Researcher: The target is the ubiquinol-cytochrome c chaperone domain-containing protein from Hyphomonadaceae.

Target sequence: MAVWQAESTHMMFLSRLFPHRARKSEAASRILEGLTAQARQPVLFAENRIRDTFDGRFEAIALHSALLVRRLNAVGPAGNELVSVVMNRLFSQFDYAYRQNAVGDLVVGKKMRKLAEAFAGRMKAYQAGLDGNEPLNEVIFRNLFNGAEGADTEAMTSYVRAVSEKLADSSDDEMLGGRFEWPAADAFFMN

Starting minibinder sequence: MDDDLEEVDKVFDFIDEAKPEMKNVDTLDDFMDYLEDEYGSKLSAVMFGFFEVFMRWAWKKYNKQ

Predicted starting complex, target first:
């Protein structure tokens, strides 16, 4: 009782000042860092792959976000809550960047609305491809490569399936803690 | 109507609906708790995350000194 009360008082104090959102905040930080690092790997942007432009970098982050969101939603309510925290932080980074370069709130608001529309569309498209309701290679060709001929869609599709499988192989606890790994991307692309 | 466009429209309707409630709470944490309780099940997790970005900014602007 006494030992439990001492530790519980400390945990309750932290929980009251920093509720479960604070504990999710640490996992969300690890997840966002891993997501961003995975999506920015140089090998993804080489010739006949994702174009190394602002739009291409958005497409890379949207693709990896779709894979992560799918896996976290499969955990259930705790995973759904973590998705909202991670996405809130990701969208906050875009909002911050827009405000550094925009003249006012109305301009930032319009850019953020366009971002939400694009992101929602990509989530729907990739989920359809991953569910088998559309050919995943066609979803990738259309969205990630913007229909560019010469893109190595086969290699990218193999990579995306490997990411999906790697995340599926991680336990729910590893996922919720942000202590999971992404597959090495280099193995899927010939240099 | 496209379902993802409908949800984005819903987000912006909810932003307008929620702004007046800032007068009824003392702290950002209490406001965010209210938003989660009221809107958390009405949006996908992704779009709720987006919704919160706007509401945190609205709170900051409301409490500007």
């Amino acid at each position: 009782m006494a030992v439990w009360q001492a530790e519980s008082t400390h945990m309750m104090f932290l929980s009251r000042l920093f509720p479960h959102r604070a504990r999710k905040s640490e996992a969300a930080s690890r997840i966002l860092e891993g997501l961003t690092a995975q999506a920015r790997q140089p090998v993804l942007f080489a010739e006949n792959r994702i174009r190394d432009t602002f739009d291409g970098r958005f497409e890379a982050i949207a693709l990896h976000s779709a894979l992560l969101v799918r896996r976290l939603n499969a955990v259930g309510p705790a995973g759904n809550e973590l998705v909202s925290v991670v996405m809130n932080r990701l969208f906050s980074q875009f909002d911050y960047a827009y405000r550094q370069n925009a003249v006012g709130d109305l301009v930032v608001g319009k850019k953020m609305r366009k971002l939400a529309e694009a992101f929602a569309g990509r989530m729907k498209a990739y989920q359809a491809g991953l569910d088998g309701n559309e050919p995943l290679n066609e979803v990738i060709f259309r969205n990630l490569f913007n229909g560019a001929e010469g893109a190595d869609t086969e290699a990218m599709t193999s990579y995306v399936r490997a990411v999906s499988e790697k995340l599926a192989d991680s336990s729910d606890d590893e996922m919720l803690g942000g202590r999971f790994e992404w597959p090495a991307a280099d193995a899927f692309f010939m240099n | 109507m496209d379902d993802d466009l409908e949800e984005v429209d819903k987000v912006f309707d909810f932003i307008d609906e929620a702004k007046p409630e800032m007068k009824n709470v003392d702290t950002l944490d209490d406001f965010m708790d209210y938003l989660e309780d009221e809107y958390g099940s009405k949006l996908s997790a992704v779009m709720f995350g987006f919704f919160e970005v706007f509401m945190r900014w609205a709170w900051k602007k409301y409490n500007k000194q």

Modeller: Every structure and outcome here is computed, and none is measured.

Researcher: What does F50Q do in the binder's third helix?

Modeller: The mutant is predicted to bind far worse than the starting design, which remains the incumbent. Binder Phe50 rests against the target's Phe91, Met112 and Ala116, and with glutamine there is no reliable bound arrangement. A polar amide is probably a poor substitute for an aromatic ring on this hydrophobic patch.

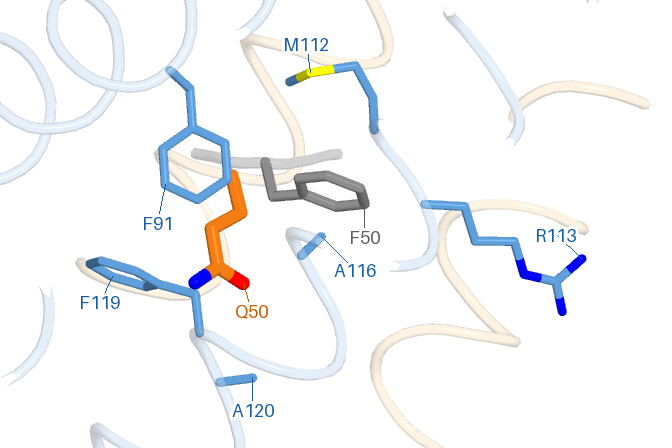
F50Q, with the old side chain gray, the new one orange, and target residues including Phe91, Met112 and Ala116 blue. Here and below, any dashes link polar atoms that lie close in one sampled model; the text follows the consensus of the predictions, so the two can differ.

Researcher: And F12T+F48Y, in the first and third helices?

Modeller: That pair is predicted to bind worse. Binder Phe12 lies against target Arg113, whereas threonine hydrogen-bonds to it. Tyrosine at 48 meets target Ser84 more fully than phenylalanine does, while binder Val53 loses target Asn88. Losing the ring beside the arginine may be the cost, but the two edits cannot be separated.

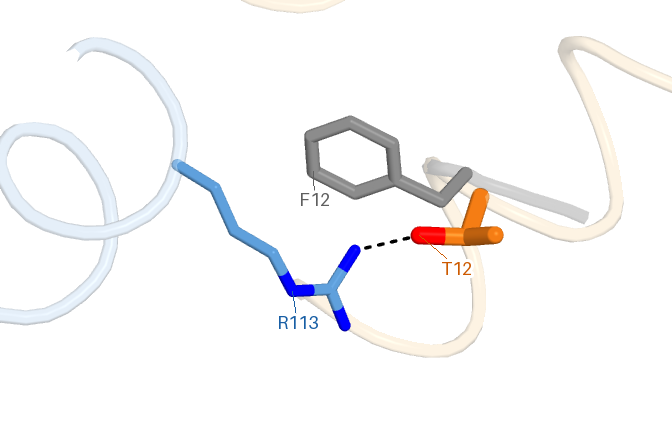
F12T beside target Arg113.

Researcher: What about V8R, in the first helix?

Modeller: It is predicted to bind far worse. Binder Val8 sits against target Ala116 and Glu117, and the mutant cannot be placed with confidence. Arginine might seem a natural partner for that glutamate, but the space probably cannot hold a long, charged side chain.

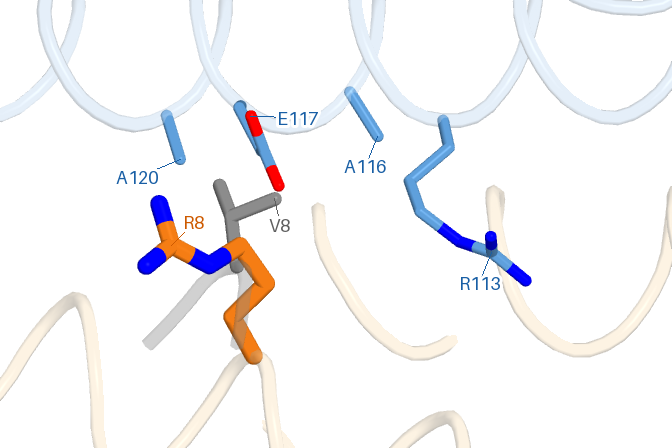
V8R with target Arg113, Ala116, Glu117 and Ala120.

Researcher: How does A45V fare in the third helix?

Modeller: This mutant is also predicted to bind far worse. Binder Ala45 nestles against target Asn80 and Val83, and with valine no dependable complex emerges. Both are nonpolar, so the likely trouble is valine's branched bulk, or its weaker preference for helices.

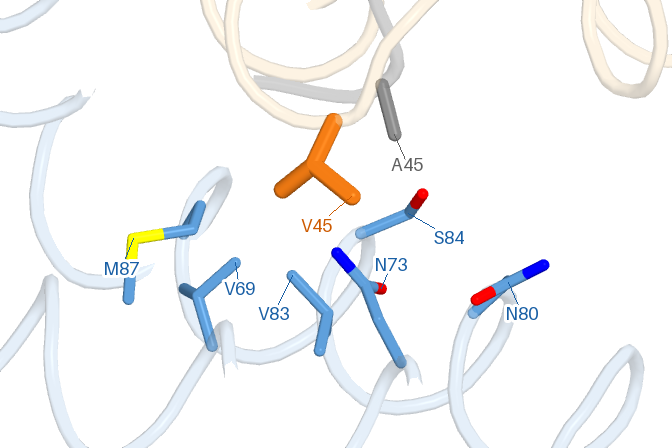
A45V among target residues including Asn80 and Val83.

Researcher: What happens with D4Y, early in the first helix?

Modeller: It is predicted to bind about as well as the incumbent, so it is not kept. Binder Asp4 touches target Ala120 and hydrogen-bonds to the backbone of target Gly121. Tyrosine trades that bond for contact with target Met123, and binder Met47 reaches target Ala120. The gains and losses may cancel.

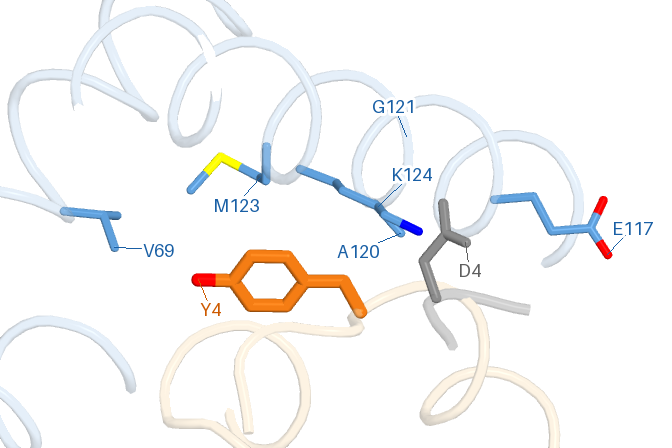
D4Y near target Ala120, Gly121 and Met123.

Researcher: And D4A at the same position?

Modeller: That mutant is predicted to bind better and becomes the incumbent. Alanine also gives up the hydrogen bond, but fits against target Ala120 and Lys124. Since tyrosine removes the charge without benefit, alanine's small size or strong helix preference probably matters.

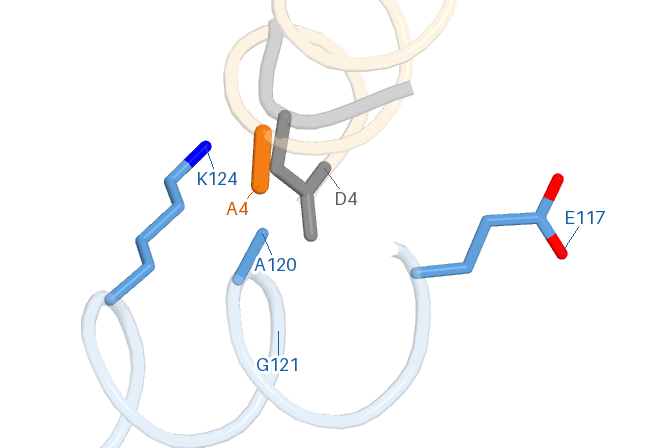
D4A with target Glu117, Ala120, Gly121 and Lys124.

Researcher: What does D3Q+V8L+D9E+F12D do along that helix?

Modeller: The combination is predicted to bind far worse. Binder positions 3 and 9 lose their salt bridges to target Lys124 and Arg113, respectively, and leucine at 8 lacks valine's contact with target Ala116. The new Asp12 pairs with target Arg113, but the binder shifts and its Phe54 leaves target Gly109 and Met112. The new salt bridge apparently cannot compensate, though no single edit can be blamed.

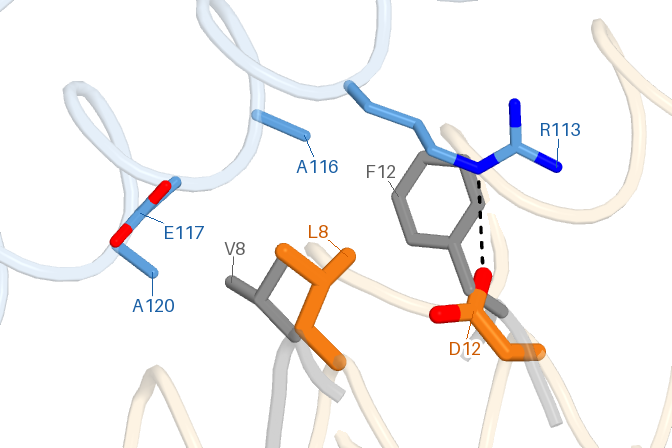
V8L+F12D with target Arg113, Ala116, Glu117 and Ala120.

Researcher: How about L5E+W57R, in the first and third helices?

Modeller: This pair is predicted to bind better, and both edits carry forward. Binder position 5 loses its contact with target Glu117. Arginine at 57 stays against target Arg99, like the tryptophan it replaces, and adds a salt bridge to target Asp95. That bridge plausibly outweighs having two arginines close together, although W57R is not tested alone. Nearby, binder Glu52 takes over from Val53 in touching target Asn88.

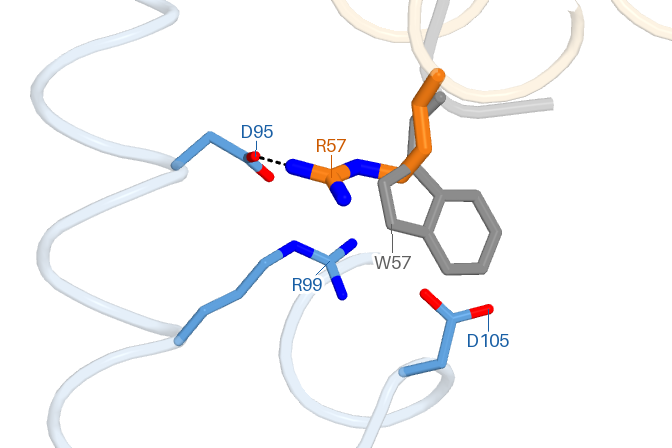
W57R with target Asp95, Arg99 and Asp105.

Researcher: And D9W+E52L, in those same helices?

Modeller: The mutant is predicted to bind worse. Binder Asp9 forms a salt bridge with target Arg113, which tryptophan only grazes. Leucine at 52 likewise hardly reaches target Asn88. These hydrophobic replacements seem to surrender polar partners while finding little to lie against.

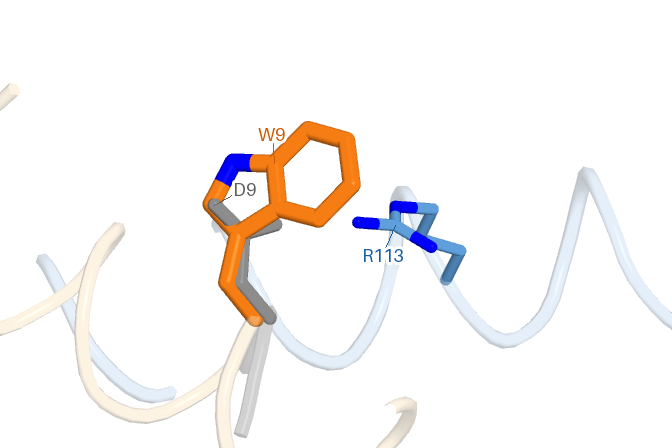
D9W beside target Arg113.

Researcher: What comes of D3W+V8L+A45S+R56S?

Modeller: Together they are predicted to bind far worse. Tryptophan at 3 exchanges the salt bridge to target Lys124 for contact with target Ala120, which binder Ala4 loses. Leucine at 8 again misses target Ala116. Serine at 45 adds a hydrogen bond to the backbone of target Asn80, while serine at 56 drops a faint contact with target Asn88. V8L recurs in strongly weakened mutants, which makes it suspect without isolating it.

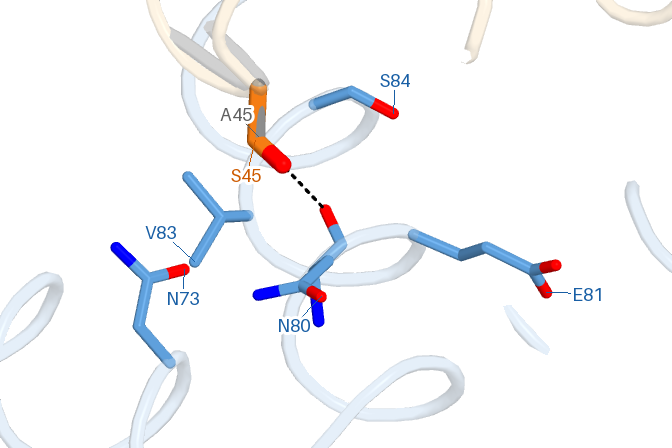
A45S near target Asn80, Val83 and Ser84.

Researcher: What about F12Y+G49Q?

Modeller: It is predicted to bind far worse. Tyrosine at 12 stays against target Arg113 and bonds to its backbone. Binder Gly49, in the third helix, uses its own backbone to hydrogen-bond with target Asn88, while glutamine puts a side chain against target Ser84, Met87 and Asn88. The binder moves, pulling its Ala45 off target Asn80 and Val83, and its Val46 off target Val69. The added side chain probably wedges the surfaces apart.

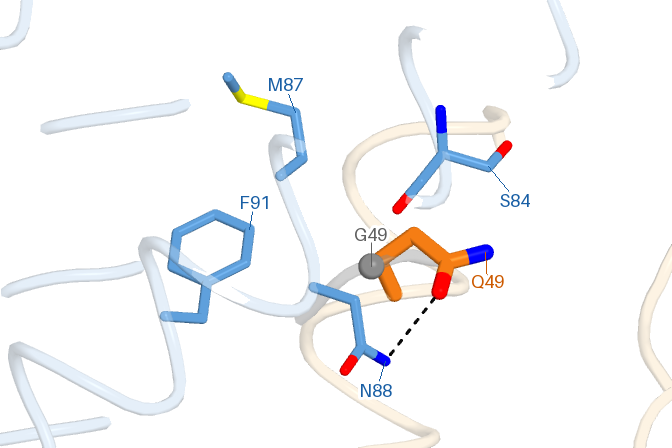
G49Q with target Ser84, Met87, Asn88 and Phe91.

Researcher: How does A4Y+A45N compare with the incumbent?

Modeller: The mutant is predicted to bind worse. Tyrosine at 4 adds contact with target Met123, and asparagine at 45 keeps alanine's partners while its backbone bonds to target Ser84. Binder Glu52 loses target Asn88. These contacts do not clearly explain the decline, but it agrees with the earlier preference for alanine at each position.

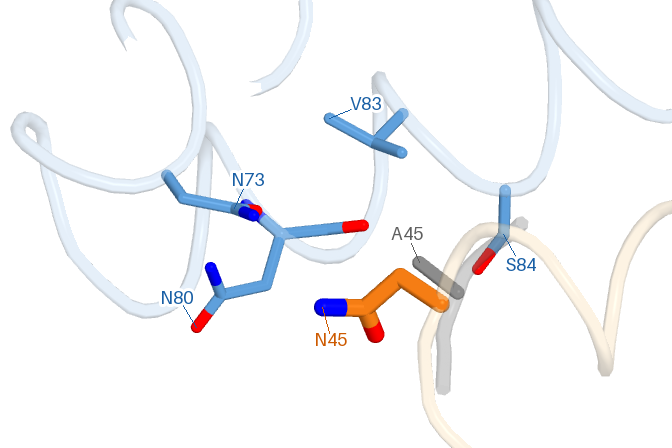
A45N with target Asn73, Asn80, Val83 and Ser84.

Researcher: And E52Q alone?

Modeller: Predicted binding is essentially unchanged, and the incumbent stays. Binder Glu52 leans on target Asn88, whereas glutamine only brushes that residue and target Ser84. Binder Phe54 regains target Gly109. The negative charge at 52 appears dispensable.

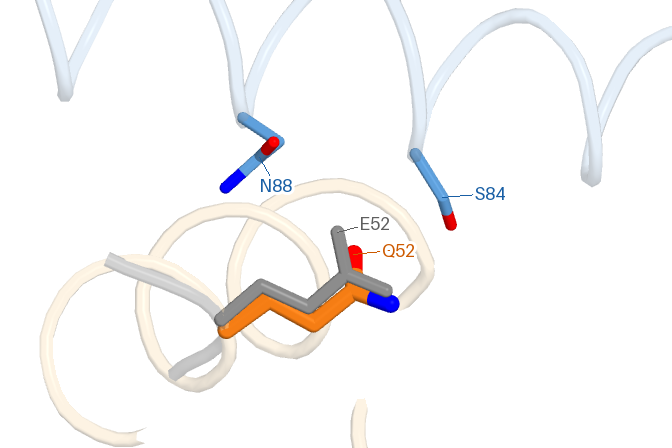
E52Q beside target Ser84 and Asn88.

Researcher: What does D2T+D9Q+M22A+E52K do?

Modeller: This mutant is predicted to bind better and becomes the incumbent. Glutamine at 9 replaces the salt bridge to target Arg113 with a hydrogen bond and removes a negative charge near target Glu117. Lysine at 52 retains contact with target Asn88. Binder positions 2, in the opening loop, and 22, in the first helix, have no lasting target contact before or after. Elsewhere, binder Glu7 gains a salt bridge to target Lys124, and binder Asp29 settles against target Arg21. Reduced repulsion may help, but the credit belongs to the whole set.

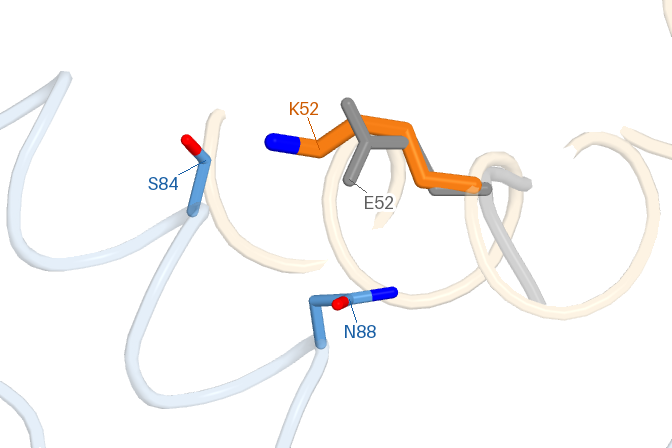
E52K beside target Ser84 and Asn88.

Researcher: How does F12Y fare by itself?

Modeller: It is predicted to bind about the same and is not kept. Either ring lies against target Arg113. Binder Lys52 gains a hydrogen bond to target Ser84, while binder Phe54 loses target Met112. This tolerance points to G49Q as the problem in F12Y+G49Q, although the incumbent has changed since then.

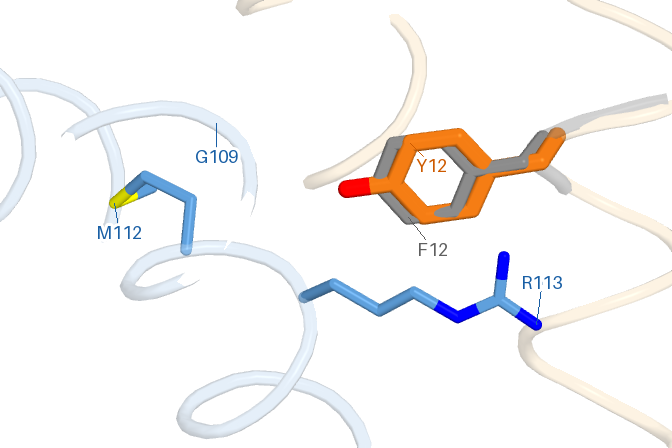
F12Y with target Gly109, Met112 and Arg113.

Researcher: What about D29V+A45S+V46M+V53E, across the second and third helices?

Modeller: The set is predicted to bind far worse, with no trustworthy placement on the target. In the incumbent, Asp29 forms a salt bridge with target Arg21, Ala45 meets target Asn80 and Val83, and Val53 touches target Phe91 and Asp95. Binder Val46 sits among target Val69, Met87, Phe91 and Phe119. A lost bridge, a crowded pocket or a glutamate facing target Asp95 could each contribute.

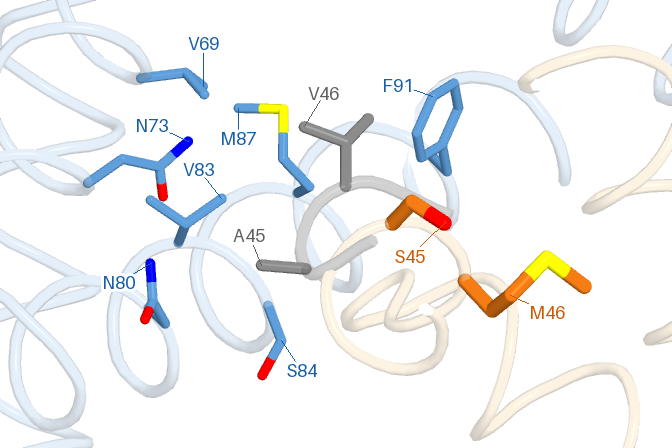
V46M+A45S overlaid on the incumbent's pose, with target residues including Val69, Asn80, Val83, Met87 and Phe91.

Researcher: And L35M, in the second helix?

Modeller: That mutant is predicted to bind far worse. Neither side chain makes sustained contact with the target, so direct contacts do not explain it. However, binder Asp29 loses target Arg21, and binder Val46 loses target Phe91. Leucine may help hold the binder's helices in the arrangement those contacts need.

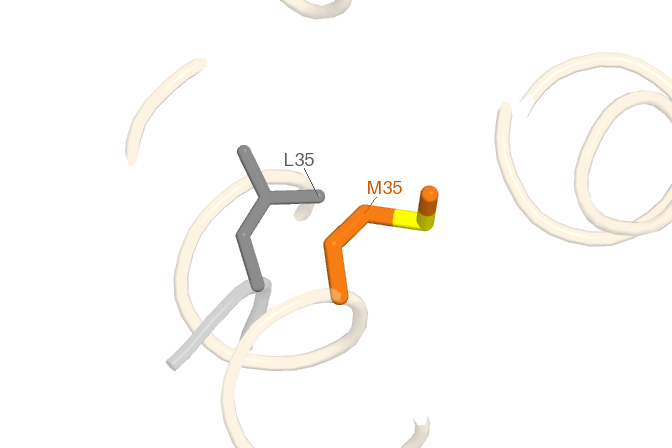
L35M, with no target residue near enough to be drawn.

Researcher: What happens with G49W+R57L, in the third helix?

Modeller: The pair is predicted to bind far worse, and no convincing complex forms. Tryptophan puts a bulky ring where binder Gly49 approaches target Asn88, and leucine cannot keep binder Arg57's salt bridge to target Asp95. Crowding would fit the result with glutamine at 49, though both edits may matter.

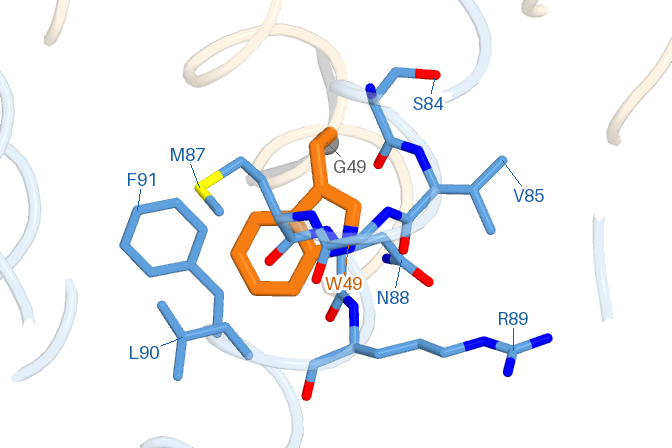
G49W overlaid on the incumbent's pose, with target residues including Ser84, Met87, Asn88 and Phe91.

Researcher: Which design is best overall?

Modeller: The incumbent carrying D2T+D4A+L5E+D9Q+M22A+E52K+W57R. It is predicted to bind far better than the starting design, and its interface is modelled with confidence.

Final sequence: MTDAEEEVQKVFDFIDEAKPEAKNVDTLDDFMDYLEDEYGSKLSAVMFGFFKVFMRRAWKKYNKQ

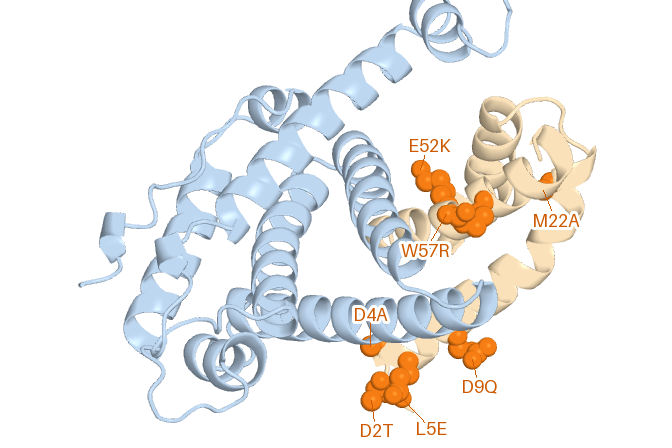
The final complex, with the target pale blue, the binder pale orange and side chains that differ from the start as orange spheres.

Researcher: What does this target want from a binder?

Modeller: The predictions favor a close-fitting third helix with a hydrophobic face. Binder Val46, Phe50 and Val53 surround target Phe91, and binder Phe54 covers target Gly109 and Met112. Of these, only Phe50 is tested alone. Small residues, alanine at 45 and glycine at 49, appear to let that helix lie close.

On the binder's first helix, they favor alanine at 4, compact valine at 8 and an aromatic ring at 12, with a polar residue at 9 to engage target Arg113. The best design also pairs its Glu7 with target Lys124, its Asp29 and Asp33 with target Arg21, and its Arg57 with target Asp95, though no mutant isolates these bridges.

The predictions argue against a polar replacement for binder Phe50, extra bulk at binder positions 8, 45 or 49, and disturbing binder Leu35, even though it makes no steady contact with the target.